# Antibody contacts with a Methanobrevibacter 4Fe-4S binding protein

The site on this 4Fe-4S binding protein from Methanobrevibacter sp. posed a mixed chemical problem: exposed methionine, leucine and proline side chains lay among glutamates, an arginine and open backbone groups. An antibody Fv had to cover the greasy patches while giving partners to the polar groups it took out of water.

Target sequence: MLQILVDEDKCTGCGECYEICPKAAKIWKVDRVAHILDLRYCHVCTLCAMECPEQCIKIIRPGQEG

Starting Fv: VH: QVQLVESGGGVVQPGGSLRLSCAASGFTSSDYFDHWVRQVPGKGLEWVAIIFWLSDYKYYADSVQGRFTISRDNSKKTLFLRMNSLRAEDTAVYYCAKHRRGIHGFNYWGQGTLVTVSS VL: DIQMTQSPSTLSASVGDRVTITCRASQGISNNLAWYQQKPGKAPKLLIYKASTLQSGVPSRFSGSGSGTEFTLTITSLQPEDFATYYCQQFTYLITFGQGTKVEIK

Backbone model:
């Protein structure tokens, strides 16, 4: 099952994950930290993880170890 | 002068293991994502693995998932690829490569190390 | 996974020619596409990233265009050092390379 995990202790709420995501309004809510809303709209790109300045976003694809 | 130098390639039997190393020198910052990319001689490029520079998050191509492990020793500025359960289709030149956040491409490459898997 | 298909696979050209190579993605990748040049026995060299941004030190005769699923690399006046293999690479859904286009002397 697809998971997107946000380490809230490291997240600064900068919103870079929201800005890069093509489905941002469906997937992300950002206030003090970033929150996942609905992963059914996620196309399983890795841009949010790669663009996070704190590297606090981990993507677990189905069948991936980890 | 920035430089990436791979080592550890060689000939192994199917089912064998190898560890590749990539030494980085001349880099003034450490905020590059590290990658392994391979190329069968005379063929195209295939991405293998990434490790994130801060979090150590790791992702692998499906073809190597569960058999290969990317890791890094930041004190020695060295990237590693441990390859287990090697198969003939893993025969390739292995490059280490770097990209920086926001640059969607590999702007630094090593010269490669050849891994041959044959009986 | 996303598939990247280059066209043509091999291209014969003369010095001074305008050369165009195309790359098609199986899904939309916005502008997250890079182009590389590779000569025999050498590592790839980044030419263009984000579809159209020229990497520092790359001659201005190289240019890139496209977005979504269709991309082109253009060399406006082919030089002797440009005979090489060229690869596209998407960066949106992990990383996938095209199969390559070999540019050979006619």
């Amino acid at each position: 099952m697809l998971q997107i995990l946000v380490d809230e202790d490291k997240c600064t709420g900068c919103g870079e994950c929201y800005e890069i995501c093509p489905k941002a309004a469906k997937i992300w809510k950002v206030d003090r930290v970033a929150h996942i809303l609905d992963l059914r709209y996620c196309h399983v790109c890795t841009l949010c993880a790669m663009e996070c300045p704190e590297q606090c976003i981990k993507i677990i694809r189905p069948g991936q170890e980890g | 002068q920035v430089q990436l130098v791979e080592s550890g390639g060689g000939v192994v039997q199917p089912g064998g293991s190898l560890r590749l190393s990539c030494a980085a020198s001349g880099f003034t910052s450490s905020d590059y994502f590290d990658h392994w990319v391979r190329q069968v001689p005379g063929k195209g490029l295939e991405w293998v693995a990434i490790i994130f520079w801060l979090s150590d998050y790791k992702y692998y191509a499906d073809s190597v998932q569960g058999r290969f492990t990317i890791s890094r020793d930041n004190s020695k500025k060295t990237l590693f690829l441990r390859m287990n359960s090697l198969r003939a289709e893993d025969t390739a030149v292995y490059y280490c490569a770097k990209h920086r956040r926001g640059i969607h491409g590999f702007n630094y490459w090593g010269q490669g190390t050849l891994v041959t898997v044959s009986s | 996974d996303i598939q990247m298909t280059q066209s043509p696979s091999t291209l014969s050209a003369s010095v001074g020619d305008r050369v165009t190579i195309t790359c098609r993605a199986s899904q939309g990748i916005s502008n997250n596409l890079a182009w590389y040049q590779q000569k025999p026995g050498k590592a790839p060299k980044l030419l263009i990233y984000k579809a159209s941004t020229l990497q520092s030190g790359v001659p201005s005769r190289f240019s890139g265009s496209g977005s979504g699923t269709e991309f082109t690399l253009t060399i406006t006046s082919l030089q002797p050092e440009d005979f090489a293999t060229y690869y596209c690479q998407q960066f949106t859904y992990l990383i996938t390379f095209g199969q390559g286009t070999k540019v050979e002397i006619k």

All structures and outcomes here were computed, not measured. Numbering runs sequentially along each chain, without an antibody scheme. Binder residues are marked heavy or light, and all others belong to the target. Each step was compared with the working design, the best one up to that point.

## The CDR-H2 edge and the CDR3 loops

Step 1 combined heavy W53->L and heavy Y57->W, and the working design remained the better predicted binder. Heavy W53 had rested against target Q55, and heavy Y57 against I57 and K58. The variant could not be placed reliably, so neither substitution could be singled out.

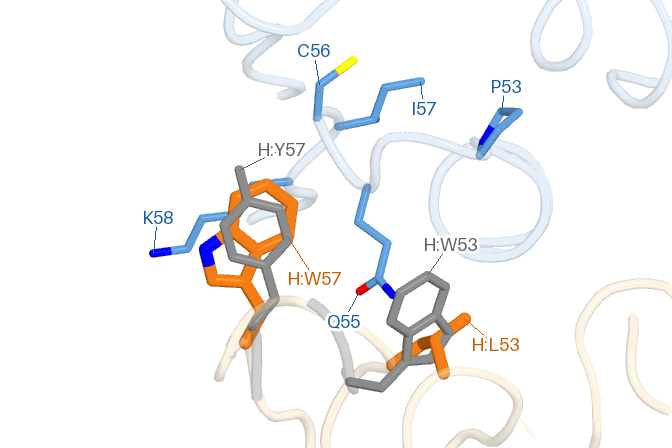
Heavy W53->L and heavy Y57->W near target Q55, I57 and K58, with old side chains gray, new ones orange and target residues blue. Dashes in these pictures mark polar contacts in a single prediction; the discussion ignores those that don't recur across predictions.

In step 2, heavy R101->F with light Y93->I improved predicted affinity, and both were kept. Heavy F101 gave up the arginine's hydrogen bond to the E51 backbone but covered C52 as well as E51 and P53, a surface that plausibly suited a flat ring. Light I93 lost the tyrosine's contacts with H43 and C45 and found no steady partner in this model. The two contributions were not separated.

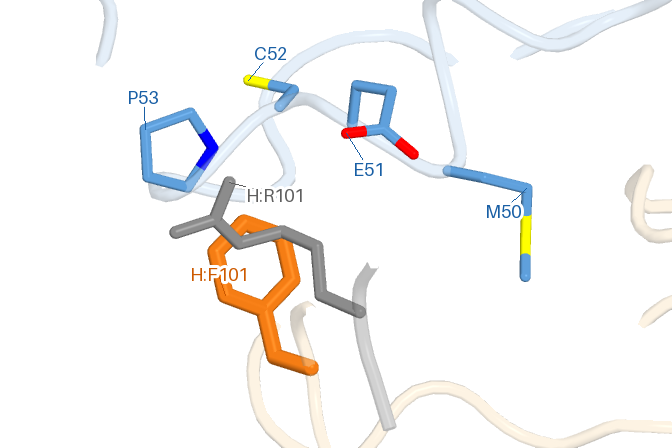
Heavy R101->F beside target E51, C52 and P53.

For heavy L54->F with light T92->A, step 3, the computed verdict was much worse binding. Heavy L54 had lain against E54 and Q55, its backbone hydrogen-bonded to Q55, while light T92 touched L47. No dependable pose emerged to explain the loss.

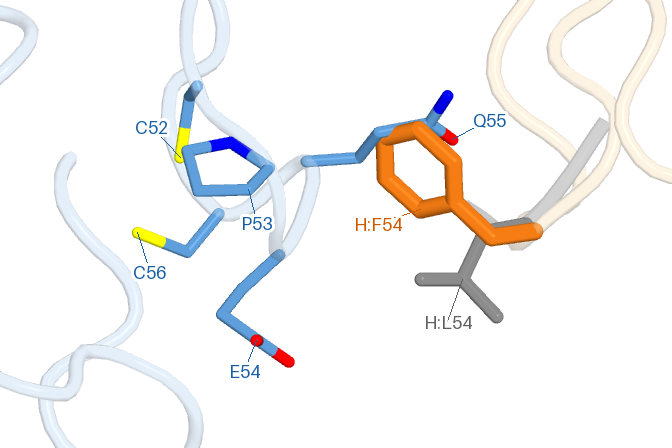
Heavy L54->F laid onto the earlier pose, near target P53, E54 and Q55.

With heavy G102->R, step 4 was predicted to outperform the working design, and replaced it. The glycine had no steady target contact by then, whereas arginine formed salt bridges with both E16 and E51. Placing a positive charge between two carboxylates was the likely source of the gain.

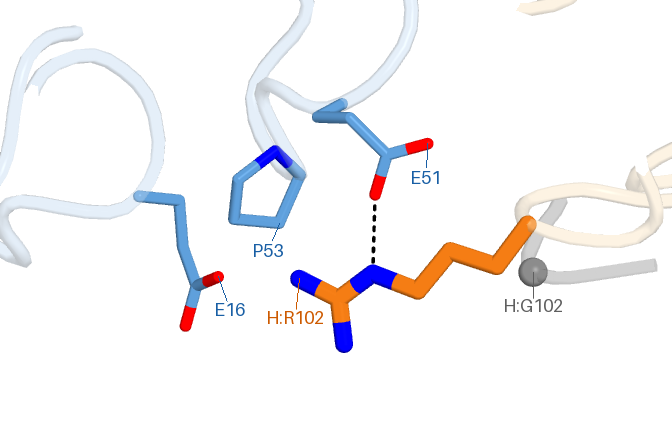
Heavy G102->R with target E16, E51 and P53.

## CDR-L3 and the CDR-H2 contacts

Step 5 brought heavy S55->T, light T92->S and light L94->Y; predicted affinity rose, and all three were carried forward. Heavy T55 kept its packing and backbone hydrogen bond with Q55 but lost the serine's side-chain bond. Light S92 only grazed the target, where threonine had leaned on C45. Light Y94 retained the leucine's contact with R61, added a hydrogen bond to it and reached T46, while light F91 gained contact with L47. The tyrosine looked useful, although this step did not isolate it.

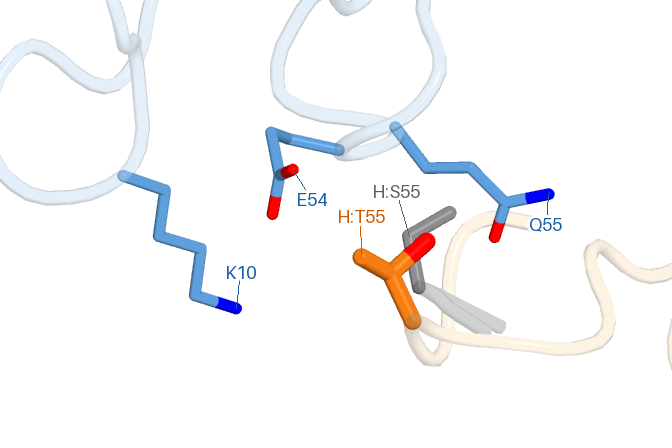
Heavy S55->T near target K10, E54 and Q55.

The verdict on step 6, heavy Y57->A with light F91->Y, was a large fall in predicted binding. Alanine removed the ring that had covered I57 and K58, and tyrosine added a hydroxyl to a ring lying on nonpolar L47 and M50. Either could have been costly, but there was no trustworthy pose to inspect.

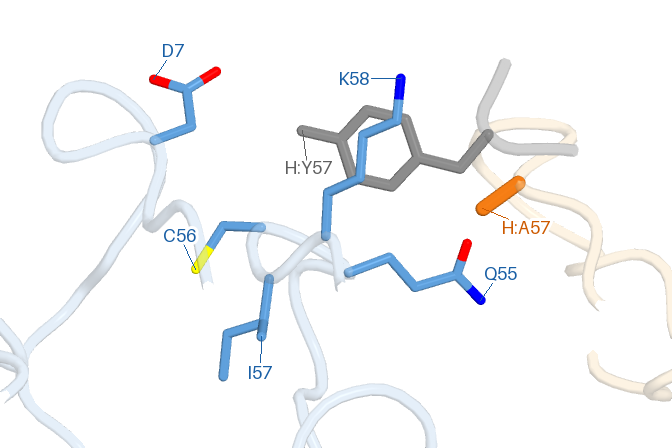
Heavy Y57->A beside target I57 and K58.

When step 7 tried light Y94->N, the working design was expected to remain the better binder. Asparagine still hydrogen-bonded to R61 but lost the packing against T46 and R61. New contacts from heavy T55 to Q55 and heavy Q65 to Q64 did not compensate, suggesting that the tyrosine's surface mattered.

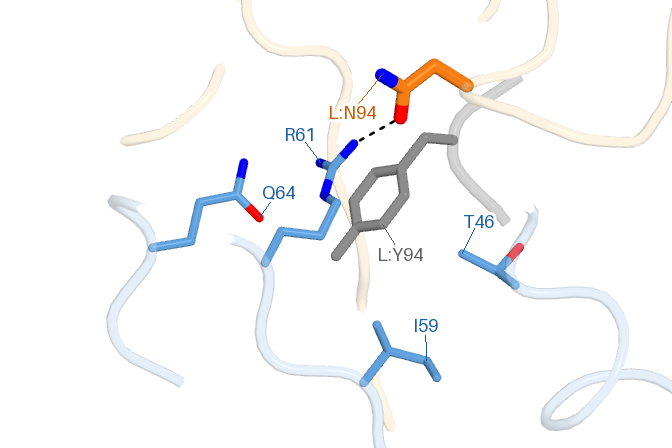
Light Y94->N with target T46, R61 and Q64.

Light Y94->H, step 8, greatly diminished predicted affinity. Histidine kept both kinds of contact with R61 and bonded to the V44 backbone, but no longer reached T46. That gap may have hurt, though the contacts did not explain why histidine lost more than asparagine.

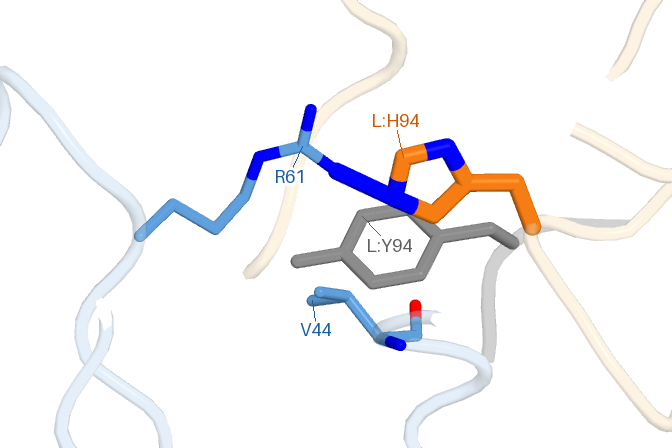
Light Y94->H near target V44 and R61, with the old binder laid onto the new pose.

For step 9, heavy Y57->F with heavy R102->K, modelled binding held about steady, and the working design was left unchanged. Phenylalanine stayed against K58 while losing I57, and lysine reproduced both salt bridges to E16 and E51. A ring at the first position and a long cation at the second appeared sufficient.

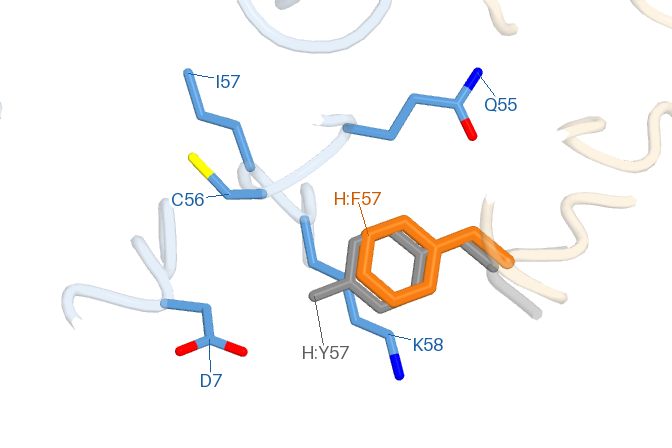
Heavy Y57->F beside target I57 and K58.

## The target stretch from E51 to I59

Step 10 introduced heavy F52->M, heavy L54->D and heavy Y59->R, leaving the working design the better predicted binder by far. Heavy F52 had touched A49 and Q55, heavy L54 had met E54 and Q55, and heavy Y59 had covered I59 and bonded to its backbone. With all three altered, the variant had no reliable placement.

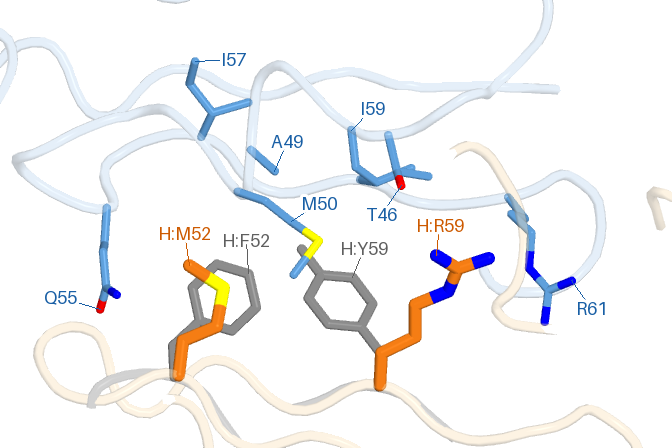
Heavy F52->M and heavy Y59->R laid onto the earlier pose, near target A49, Q55 and I59.

Step 11 made heavy L54->D alone, and predicted affinity fell. The contacts with Q55 survived, but packing against E54 disappeared, perhaps because the two carboxylates repelled each other. The loss was smaller than in step 10, implying that the other substitutions there had added to the cost.

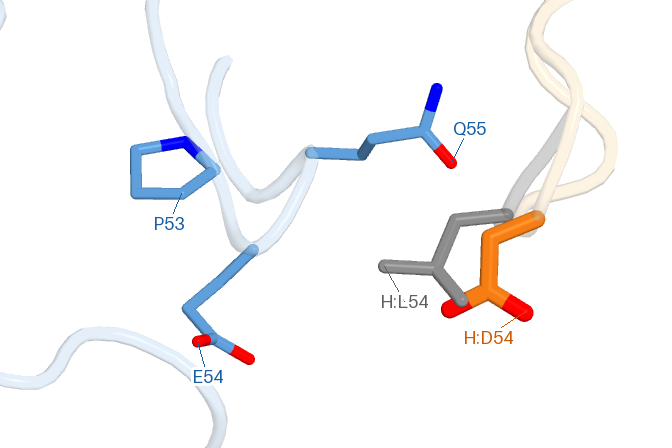
Heavy L54->D with target P53, E54 and Q55.

The computed verdict on heavy T55->I with light S92->P, step 12, was worse binding. Isoleucine kept the Q55 contacts and reached K10. Proline settled against T46, L47 and M50, which serine had only brushed, while light F91 lost L47. The added packing brought no net benefit, and the contacts gave no clear reason.

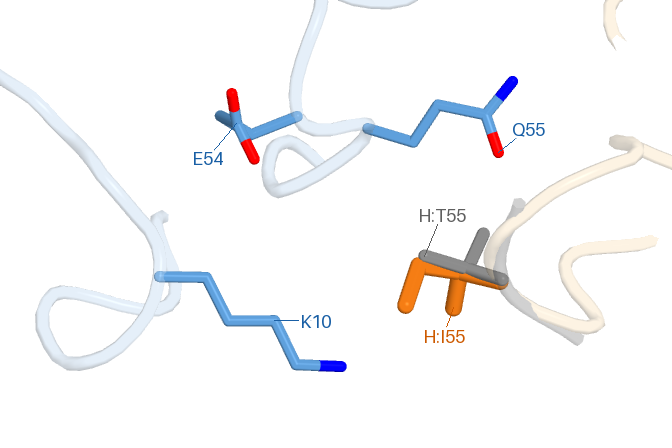
Heavy T55->I near target K10, E54 and Q55.

Against heavy F101->H, step 13, the working design was predicted to bind far better. Phenylalanine had spanned E51, C52 and P53, whereas histidine merely skimmed E51, and light Y94 also slipped off T46. The smaller, more polar ring seemed a poor cover for this patch.

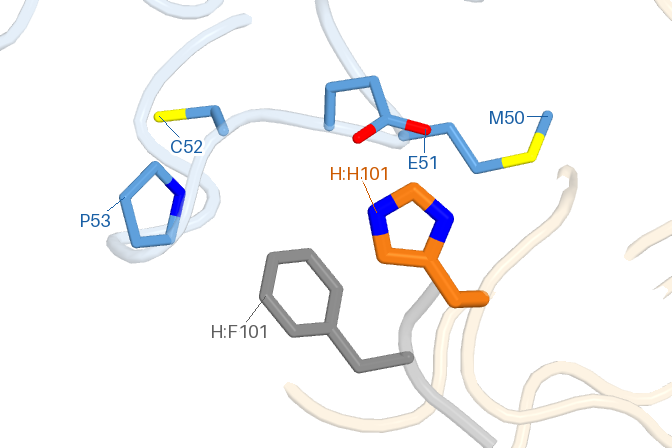
Heavy F101->H beside target E51, C52 and P53.

In step 14, heavy Y59->F sharply reduced predicted affinity. The ring still lay on I59, but without its hydroxyl it could not bond to that residue's backbone. Light Y94 also lost its hydrogen bond to R61, so this one hydroxyl may have helped align both chains.

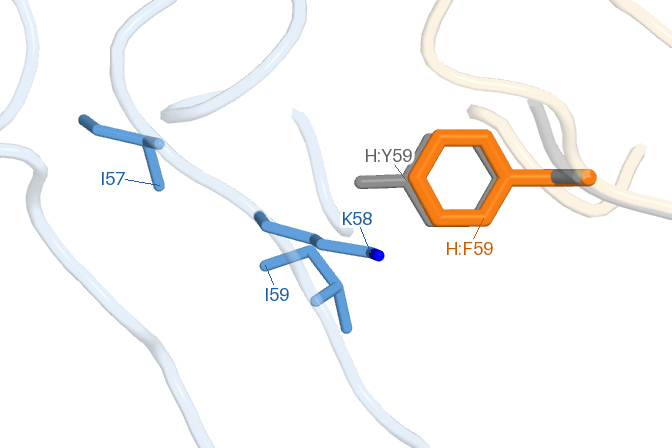
Heavy Y59->F with target I57, K58 and I59.

## The CDR3 loops around the M50 helix

For step 15, heavy F101->S, heavy H104->Y and light Y94->R, the verdict was much weaker predicted binding. Serine exchanged the ring's packing for a hydrogen bond to the M50 backbone. Heavy Y104 preserved a hydrogen bond to E51 and added packing there. Light R94 lost T46 and set a positive charge beside R61, whose salt bridge with heavy D62 vanished. Heavy Y57 also lost I57, and light F91 lost L47. Repulsion and reduced packing were both plausible causes.

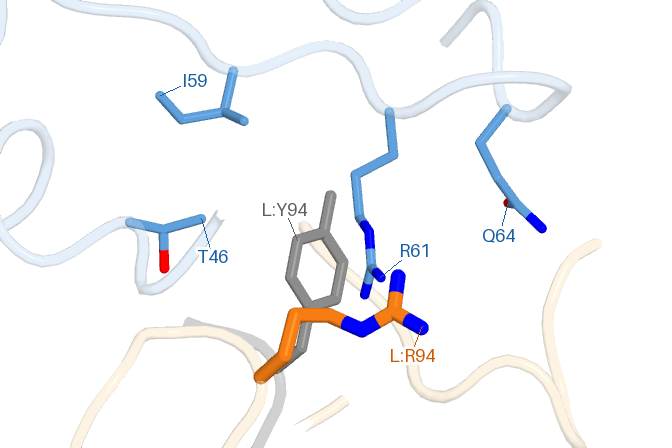
Light Y94->R near target T46, R61 and Q64.

With light F91->L, step 16 roughly matched the working design in predicted binding and was not adopted. Phenylalanine had rested on L47 and M50, while leucine scarcely reached L47, so that packing appeared dispensable.

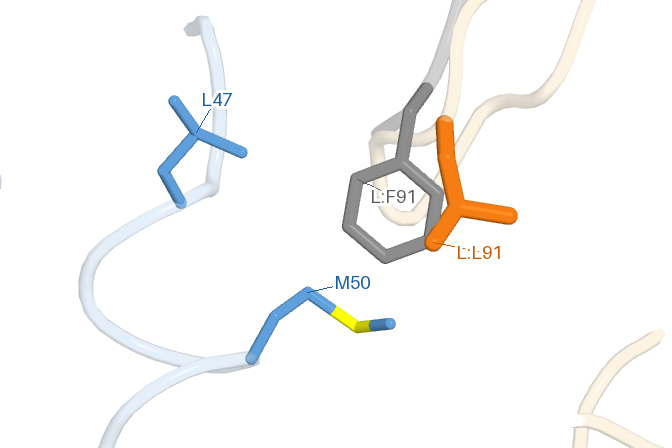
Light F91->L beside target L47 and M50.

## The whole interface

The best design came from step 5. It carried heavy S55->T, heavy R101->F, heavy G102->R, light T92->S, light Y93->I and light L94->Y. It was predicted to bind far better than the start, with moderate confidence in the modelled interface. In this complex, light I93 did touch T46 and M50.

Final Fv: VH: QVQLVESGGGVVQPGGSLRLSCAASGFTSSDYFDHWVRQVPGKGLEWVAIIFWLTDYKYYADSVQGRFTISRDNSKKTLFLRMNSLRAEDTAVYYCAKHRFRIHGFNYWGQGTLVTVSS VL: DIQMTQSPSTLSASVGDRVTITCRASQGISNNLAWYQQKPGKAPKLLIYKASTLQSGVPSRFSGSGSGTEFTLTITSLQPEDFATYYCQQFSIYITFGQGTKVEIK

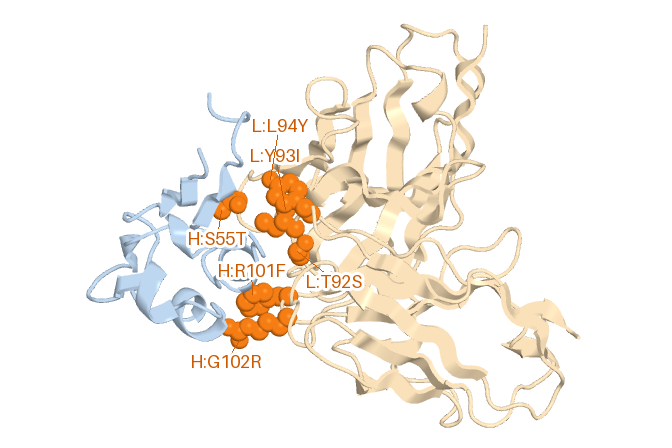
The final complex, with the target pale blue, the binder pale orange and side chains that differ from the start as orange spheres.

The predictions favored a nonpolar ring at heavy 101 over E51, C52 and P53, next to a long cation at heavy 102 for E16 and E51. They also favored tyrosine at heavy 59, for its hydrogen bond to the I59 backbone, and at light 94, where it reached both T46 and R61. Leucine suited heavy 54, and heavy 57 appeared to accept tyrosine or phenylalanine, while light 91 tolerated leucine. They argued against an acid at heavy 54, histidine at heavy 101, removing the heavy Y59 hydroxyl and smaller polar residues at light 94. On less direct evidence, they also disfavored a positive charge beside target R61.